# Substitutions in a minibinder against a polyketide cyclase

The target is a polyketide cyclase from Dietzia.

Target sequence: MHPCEPVGLDYTATARFRFSNSVDIPATPAQLFEIFLDADAWPRWAGVITKVVWTSDPPHGVGTTRTVHMLGGLVGDEEFLAWETGRHMAFRFTACSLRAVRAFAEAYDIEPTDRGCRLTWTLALHGNAPTNLSLTVVRPVMNLLFRRFLRTLAALAAERYAGRAG

Starting binder sequence: GPSEEELQGLKFFLRALAIGAAVFTVLNPEEGREVKRLAKKLIRTFNRLFAGKFELAELIREFEELVEQFAEEVREVRRQ

Here is the predicted structure of the unmutated complex.
Amino acid sequence: MHPCEPVGLDYTATARFRFSNSVDIPATPAQLFEIFLDADAWPRWAGVITKVVWTSDPPHGVGTTRTVHMLGGLVGDEEFLAWETGRHMAFRFTACSLRAVRAFAEAYDIEPTDRGCRLTWTLALHGNAPTNLSLTVVRPVMNLLFRRFLRTLAALAAERYAGRAG
Amino acid sequence: GPSEEELQGLKFFLRALAIGAAVFTVLNPEEGREVKRLAKKLIRTFNRLFAGKFELAELIREFEELVEQFAEEVREVRRQ
Repeated sequence: MHPCEPVGLDYTATARFRFSNSVDIPATPAQLFEIFLDADAWPRWAGVITKVVWTSDPPHGVGTTRTVHMLGGLVGDEEFLAWETGRHMAFRFTACSLRAVRAFAEAYDIEPTDRGCRLTWTLALHGNAPTNLSLTVVRPVMNLLFRRFLRTLAALAAERYAGRAG
Repeated sequence: GPSEEELQGLKFFLRALAIGAAVFTVLNPEEGREVKRLAKKLIRTFNRLFAGKFELAELIREFEELVEQFAEEVREVRRQ
């Protein structure tokens, strides 16, 4: 595990390498947040993730920590920088098993809609010069992947909550 | 030869592409083939940007090995 740069909330808006994608979710903002609280749900939609472990005690909020296990045995330790149930959450990596990643943060922004909510998911990161060049080259594949993850999240939400209105 | 930082960038690069290809391959094999084709084009671009410091055939072989490895991991997680 290698320490990451301690970035703040503004990093997801100002980072050089940002991936921001949106999806309409057929669930309320509160229902979507239930999915985010469910550690076992993450591997079902974010297909890079193999396991999520909350590492701080509830109640969850700013300062909450978790460990995320990823494909190929990669690990990230995360600390939440923002927590507004049903509206917004954000976290940063405090450490990563992959030395190429110097900073990493995510933000989740939720707006209610007539049919549920709209999620905007932003990932921001940087590394050393060769890693940043690599990020430029892989951008089309990474955006395809993140959009696919969001479609899978919408399908998961539909499966969990579709019968709730009827 | 390539520097330590260049090797770290290469490792990140191949893993990112292989994760994308593996996820798509498990979810939809046709999309997986298309993402693999795109990934191989990007590997050629990456090799040119590093002035051919890497053997192209070896990069593609390592990419394909990572795709197989990650696809099996994705399948295993989804069985749970």

All structures and effects on binding described here are computed predictions, untested by experiment.

## Leucine 42 to glutamate

The starting design is the first incumbent, the design to beat. Its Leu42, on helix 2, rests against target Val137. Does glutamate here raise predicted binding?

It doesn't; binding is about flat, and the incumbent stays. Glu42 still touches target Val137 and also reaches Pro140 and Val141. Its methylene groups may stand in for leucine while the charged tip stays in water.

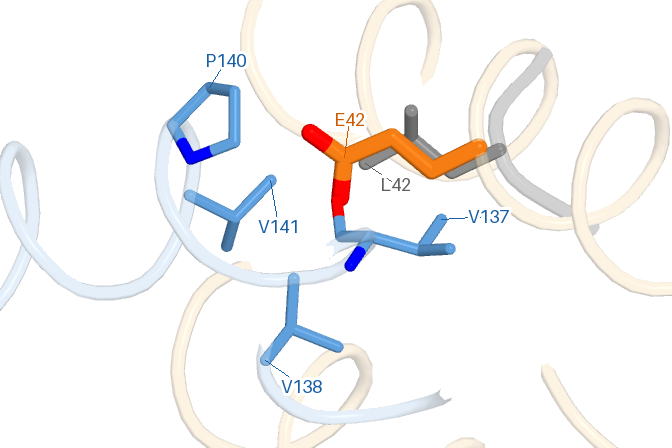
Leucine 42 to glutamate, with the old side chain gray, the new one orange, and target Val137, Val138, Pro140 and Val141 blue. The close-ups each come from a single predicted structure, whose polar contacts are dashed; the discussion ignores those that don't recur across predictions.

## Glutamate 5 to phenylalanine

Binder Glu5, early in helix 1, forms a salt bridge with target Arg102 and touches Asn128 and Pro130. Would you estimate that phenylalanine strengthens, weakens or preserves binding?

Weakens it greatly, by this estimate. Phe5 keeps only the contact with target Pro130. A ring cannot replace a carboxylate in a salt bridge, and it probably suits this partly polar patch poorly.

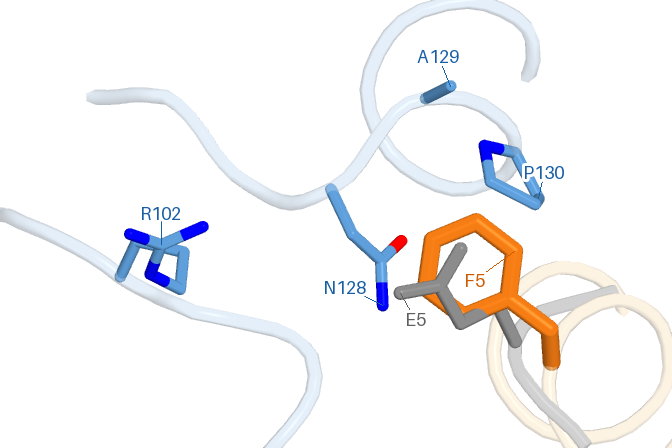
Glutamate 5 to phenylalanine, near target Arg102, Asn128 and Pro130.

## Valine 23 to asparagine, phenylalanine 24 to methionine, leucine 49 to phenylalanine, glutamate 73 to tyrosine

Binder Val23 meets target Gly47, Leu145 and Phe149, and binder Phe24 meets target Leu144, Leu145 and Arg148. Binder Leu49 touches target Leu133, while binder Glu73 touches target Leu71 and hydrogen-bonds to the Gly72 backbone. What is the combined impact on binding strength?

Predicted strength decreases sharply, and the candidate cannot be placed reliably on the target. Putting a polar asparagine among hydrophobic residues is one plausible cost, but the substitutions cannot be judged separately.

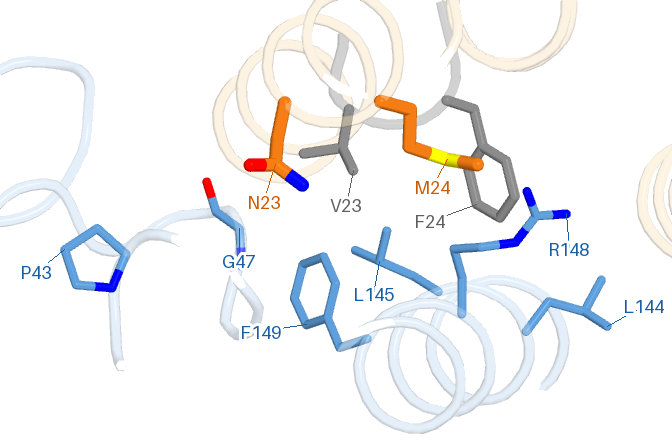
Phenylalanine 24 to methionine and valine 23 to asparagine, near target Gly47, Leu145, Arg148 and Phe149.

## Leucine 27 to phenylalanine

Binder Leu27, late in helix 1, lies against target Arg148. Does phenylalanine raise binding?

It doesn't; it lowers predicted binding. Phe27 keeps target Arg148 and adds Thr152, so no lost contact explains the decline. The rigid ring may fit less comfortably than leucine.

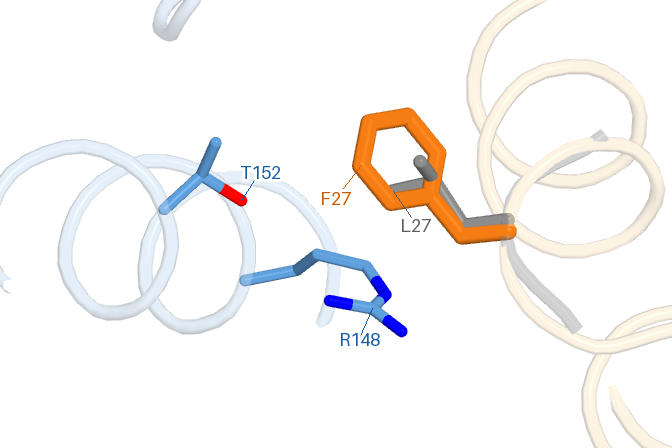
Leucine 27 to phenylalanine, beside target Arg148 and Thr152.

## Leucine 27 to tyrosine

This candidate gives the same binder position, against target Arg148, a ring bearing a hydroxyl. What is your best estimate: stronger, weaker or unchanged binding?

Weaker, by this estimate. Tyr27 touches target Arg148 and Thr152, just as phenylalanine does. The shared outcome suggests that aromatic bulk is unwelcome here, with or without a polar tip.

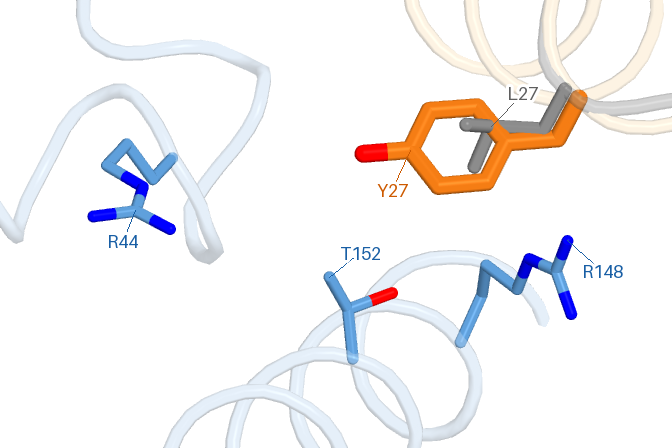
Leucine 27 to tyrosine, with target Arg44, Arg148 and Thr152.

## Valine 23 to leucine

Binder Val23, on helix 1, nestles against target Gly47, Leu145 and Phe149. How does leucine affect binding strength?

Modelled binding strength decreases. Leu23 retains those neighbors and also reaches target Leu71. The contacts alone do not explain the loss, though valine may already fill the available space.

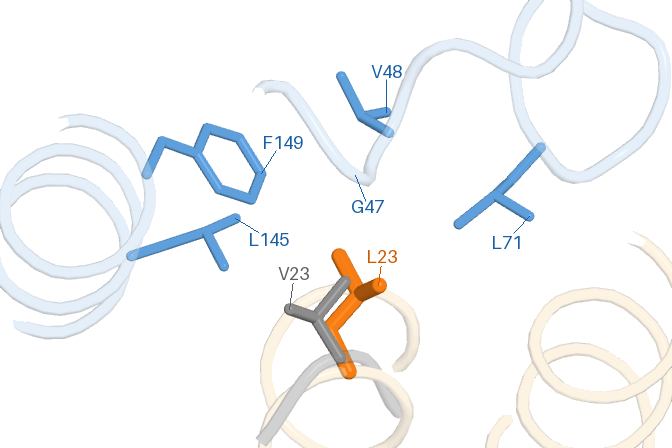
Valine 23 to leucine, among target Gly47, Leu71, Leu145 and Phe149.

## Phenylalanine 13 to aspartate

Binder Phe13, on helix 1, covers Ser134, Val137 and Val138 on a target helix. Say whether aspartate raises binding.

It doesn't; predicted binding falls steeply, and no dependable bound arrangement emerges. The likely reason is that aspartate removes hydrophobic cover from the valines and brings a charge that is costly to bury.

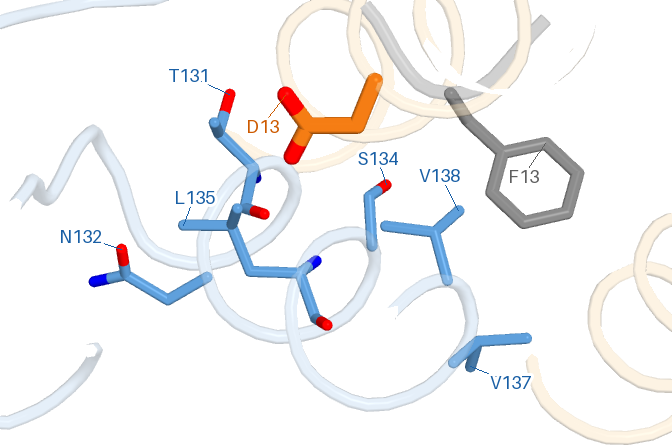
Phenylalanine 13 to aspartate, overlaid on the incumbent's pose near target Ser134, Val137 and Val138.

## Glycine 9 to methionine, phenylalanine 12 to aspartate, glutamate 31 to methionine, phenylalanine 70 to valine

Binder Gly9 makes a backbone hydrogen bond to target Ser134, and binder Phe12 sits among target Leu98, Val101, Leu125, Thr131 and Leu135. Binder Glu31 pairs with target Arg148, and binder Phe70 touches target Leu71 and Gly72. Would these substitutions strengthen, weaken or preserve binding?

Weaken it severely, by this estimate, leaving the binder's placement uncertain. A charge in the hydrophobic pocket around binder position 12 is a reasonable suspect, although this candidate does not isolate it.

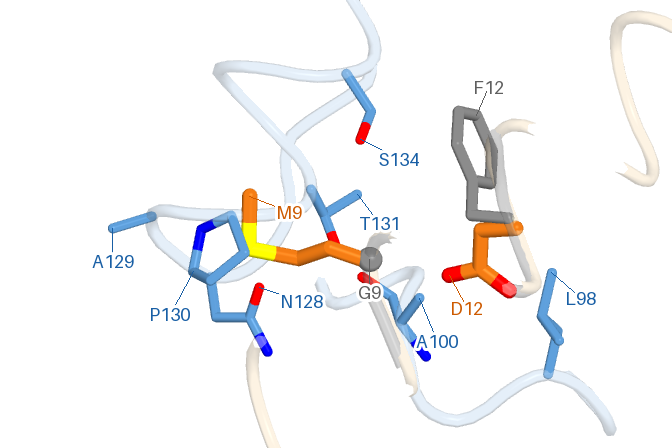
Phenylalanine 12 to aspartate and glycine 9 to methionine, overlaid on the incumbent's pose near target Leu98, Pro130, Thr131 and Ser134.

## Leucine 10 to lysine

Binder Leu10, on helix 1, makes no consistent contact with the target. What impact does lysine have on binding strength?

Predicted strength increases, and this candidate becomes the incumbent. Lys10 has no regular target partner either. Elsewhere, binder Thr45 gains target Val137, binder Phe12 loses target Leu98, and binder Glu31 loses its salt bridge to target Arg148. These shifts do not explain the gain; lysine may simply suit a position facing water better than leucine does.

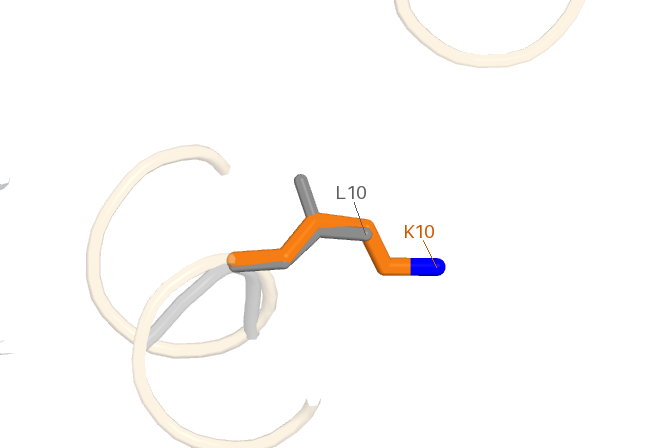
Leucine 10 to lysine, with no target residue close enough to be drawn.

## Threonine 45 to arginine

With Lys10 carried forward, binder Thr45 on helix 2 touches target Val137. Does arginine raise binding?

It doesn't; predicted binding is essentially flat, so threonine stays. Arg45 also touches target Val137, and binder Phe12 regains target Leu98. The new charge finds no salt bridge on the target, which may be why it adds little.

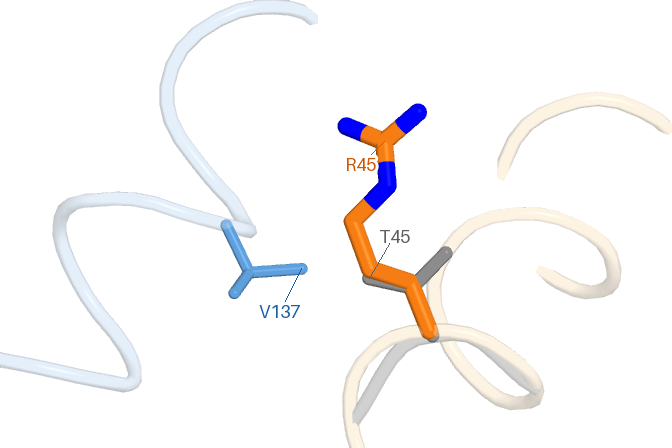
Threonine 45 to arginine, beside target Val137.

## Phenylalanine 12 to leucine

The incumbent's Phe12 fits among target Val101, Leu125, Thr131 and Leu135. Do you expect leucine to strengthen, weaken or preserve binding?

Weaken it greatly, according to the prediction, which no longer settles on a convincing complex. Since leucine is also hydrophobic, this pocket probably needs the size and flat shape of the ring.

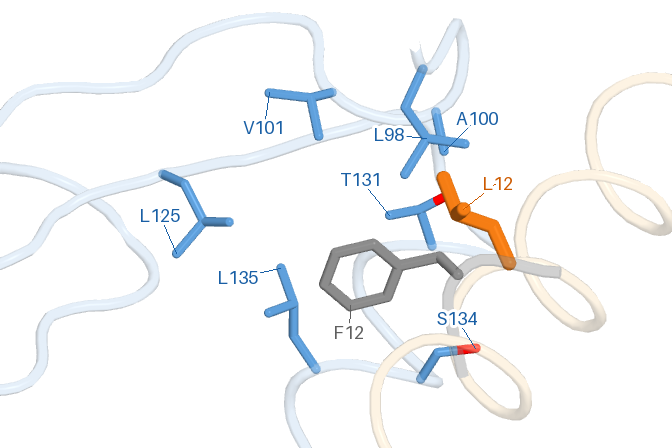
Phenylalanine 12 to leucine, overlaid on the incumbent's pose among target Val101, Leu125, Thr131 and Leu135.

## Leucine 17 to glutamine, phenylalanine 24 to valine, leucine 27 to methionine, glutamate 31 to aspartate

Binder Leu17 touches target Val138 and Val141, and binder Phe24 covers target Leu144, Leu145 and Arg148. Binder Leu27 also meets that arginine, while binder Glu31 now lacks a stable target partner. How does binding strength respond to these substitutions?

Computed strength decreases sharply. Gln17 keeps only target Val138, Val24 keeps only target Arg148, and Met27 shifts to target Thr152. Asp31 forms a salt bridge with target Arg148, but binder Glu5, Glu6 and Gln8 all lose contacts. Thinner hydrophobic packing probably outweighs the new bridge, though no single substitution can be blamed.

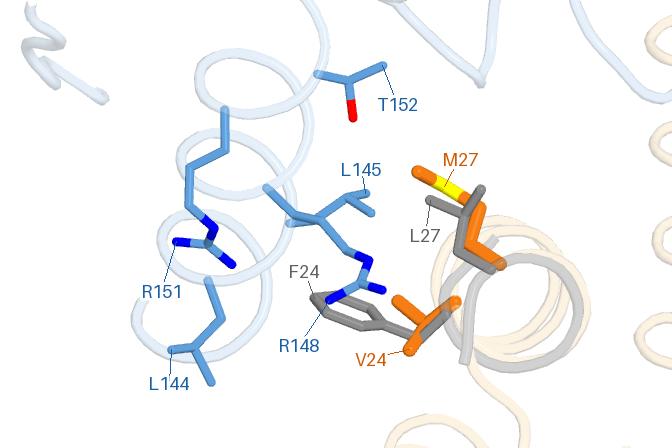
Phenylalanine 24 to valine and leucine 27 to methionine, near target Leu144, Leu145, Arg148 and Thr152.

## Glutamate 5 to valine, phenylalanine 12 to asparagine, alanine 16 to tyrosine, leucine 38 to methionine

Binder Glu5 pairs with target Arg102, and binder Phe12 occupies its hydrophobic pocket. Binder Ala16 only grazes target Val138 and Val141, and binder Leu38 rests on the latter. Do these substitutions raise binding?

They don't; predicted binding is far lower, with no trustworthy docking position. Losing the Phe12 ring could be enough, judging by the leucine candidate, and Tyr16 may also crowd the target helix. Their separate effects are unknown.

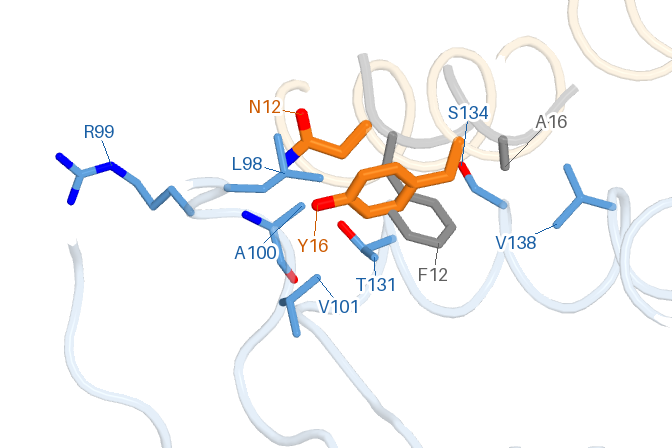
Phenylalanine 12 to asparagine and alanine 16 to tyrosine, overlaid on the incumbent's pose near target Val101, Thr131 and Val138.

## Glycine 9 to lysine, leucine 27 to glutamine, glutamate 73 to isoleucine, valine 74 to isoleucine

Binder Gly9 hydrogen-bonds to target Ser134, and binder Leu27 touches target Arg148. On binder helix 3, Glu73 and Val74 meet target Leu71, with the glutamate also hydrogen-bonding to target Gly72. Is binding likely to be strengthened, weakened or preserved?

Greatly weakened, by this estimate, and the bound geometry is too uncertain to read contacts from. Lysine may be too long for the space at binder position 9, and isoleucine cannot make glutamate's hydrogen bond, but neither explanation is tested alone.

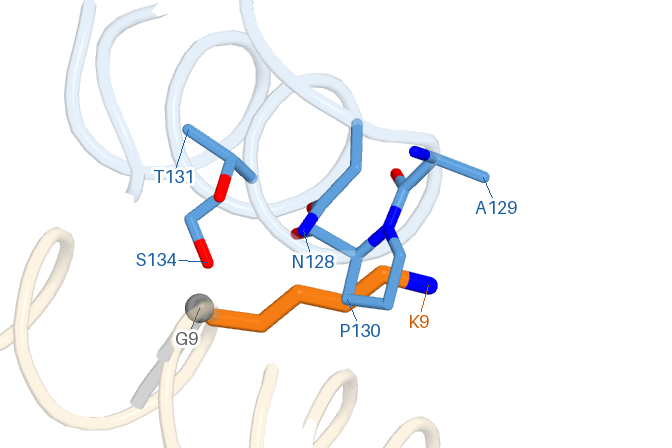
Glycine 9 to lysine, overlaid on the incumbent's pose near target Asn128, Pro130 and Ser134.

## Phenylalanine 13 to tryptophan

Binder Phe13 still lies across target Ser134, Val137 and Val138. Identify the impact of tryptophan on binding strength.

Predicted strength decreases by a large margin. Trp13 keeps target Ser134 but loses the valines. Binder Phe46 now touches that serine, while binder Gly9 loses its hydrogen bond to it. The larger ring seems to unseat this stretch of helix 1.

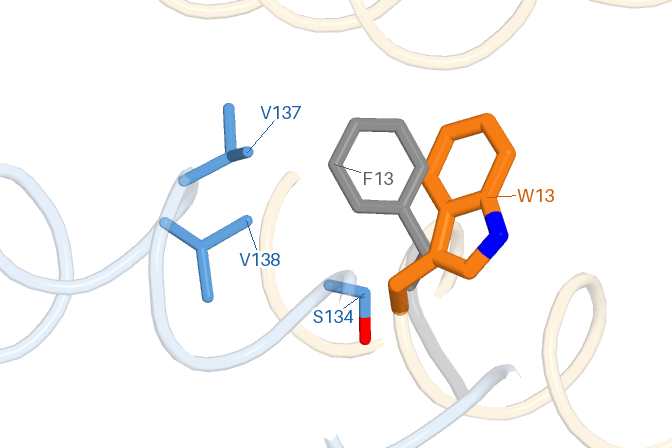
Phenylalanine 13 to tryptophan, beside target Ser134, Val137 and Val138.

## Glycine 9 to alanine, lysine 11 to glutamate, phenylalanine 13 to leucine, isoleucine 19 to threonine

All these positions lie on binder helix 1. Gly9 hydrogen-bonds to target Ser134, and Lys11 touches target Leu98. Binder Phe13 covers target Ser134, Val137 and Val138, and binder Ile19 meets target Val48 and Leu71. Does this combination raise binding?

It does in the prediction, and the candidate becomes the incumbent. Ala9 keeps the backbone hydrogen bond and adds target Pro130, while Glu11, Leu13 and Thr19 retain their predecessors' partners. Binder Phe12, Arg15 and Val23 pick up target Ala100, Leu74 and Gly47, respectively, and binder Thr45 loses target Val137. An added methyl at position 9 and a slimmer side chain at 13 may seat the helix more snugly, but the credit belongs to the set.

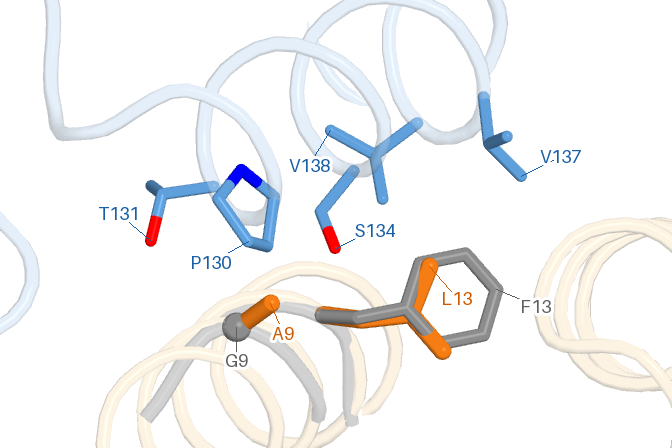
Phenylalanine 13 to leucine and glycine 9 to alanine, near target Pro130, Ser134, Val137 and Val138.

## What this target wants from a binder

The best design overall combines leucine 10 to lysine with glycine 9 to alanine, lysine 11 to glutamate, phenylalanine 13 to leucine and isoleucine 19 to threonine. It is predicted to bind better than the start, with a confidently modelled interface.

Final binder sequence: GPSEEELQAKEFLLRALATGAAVFTVLNPEEGREVKRLAKKLIRTFNRLFAGKFELAELIREFEELVEQFAEEVREVRRQ

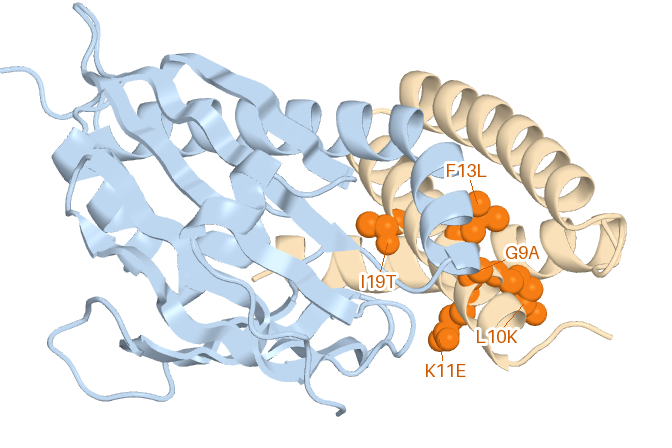
The whole final complex, with the target pale blue, the binder pale orange and side chains that differ from the start as orange spheres.

The predictions favor a largely hydrophobic face on binder helix 1, with each side chain sized to its site. Phe12 appears to be an anchor among target Val101, Leu125 and Leu135, and leucine cannot replace it. Binder position 13 accommodates phenylalanine or, in the final combination, leucine against target Val137 and Val138, whereas aspartate and tryptophan fare badly. Valine is preferred to leucine at binder position 23, and leucine to phenylalanine or tyrosine at 27.

Grouped substitutions suggest, less firmly, keeping binder position 9 small, Leu17 and Phe24 on the target helix, and Phe70, Glu73 and Val74 around target Leu71.

Charge is tolerated at binder positions 42 and 45, and lysine is favored over leucine at 10. Glutamate is preferred to phenylalanine at 5, although its salt bridge is absent from the final model. Above all, the predictions argue against placing charge on the central hydrophobic patches or adding bulk merely to reach more of the target.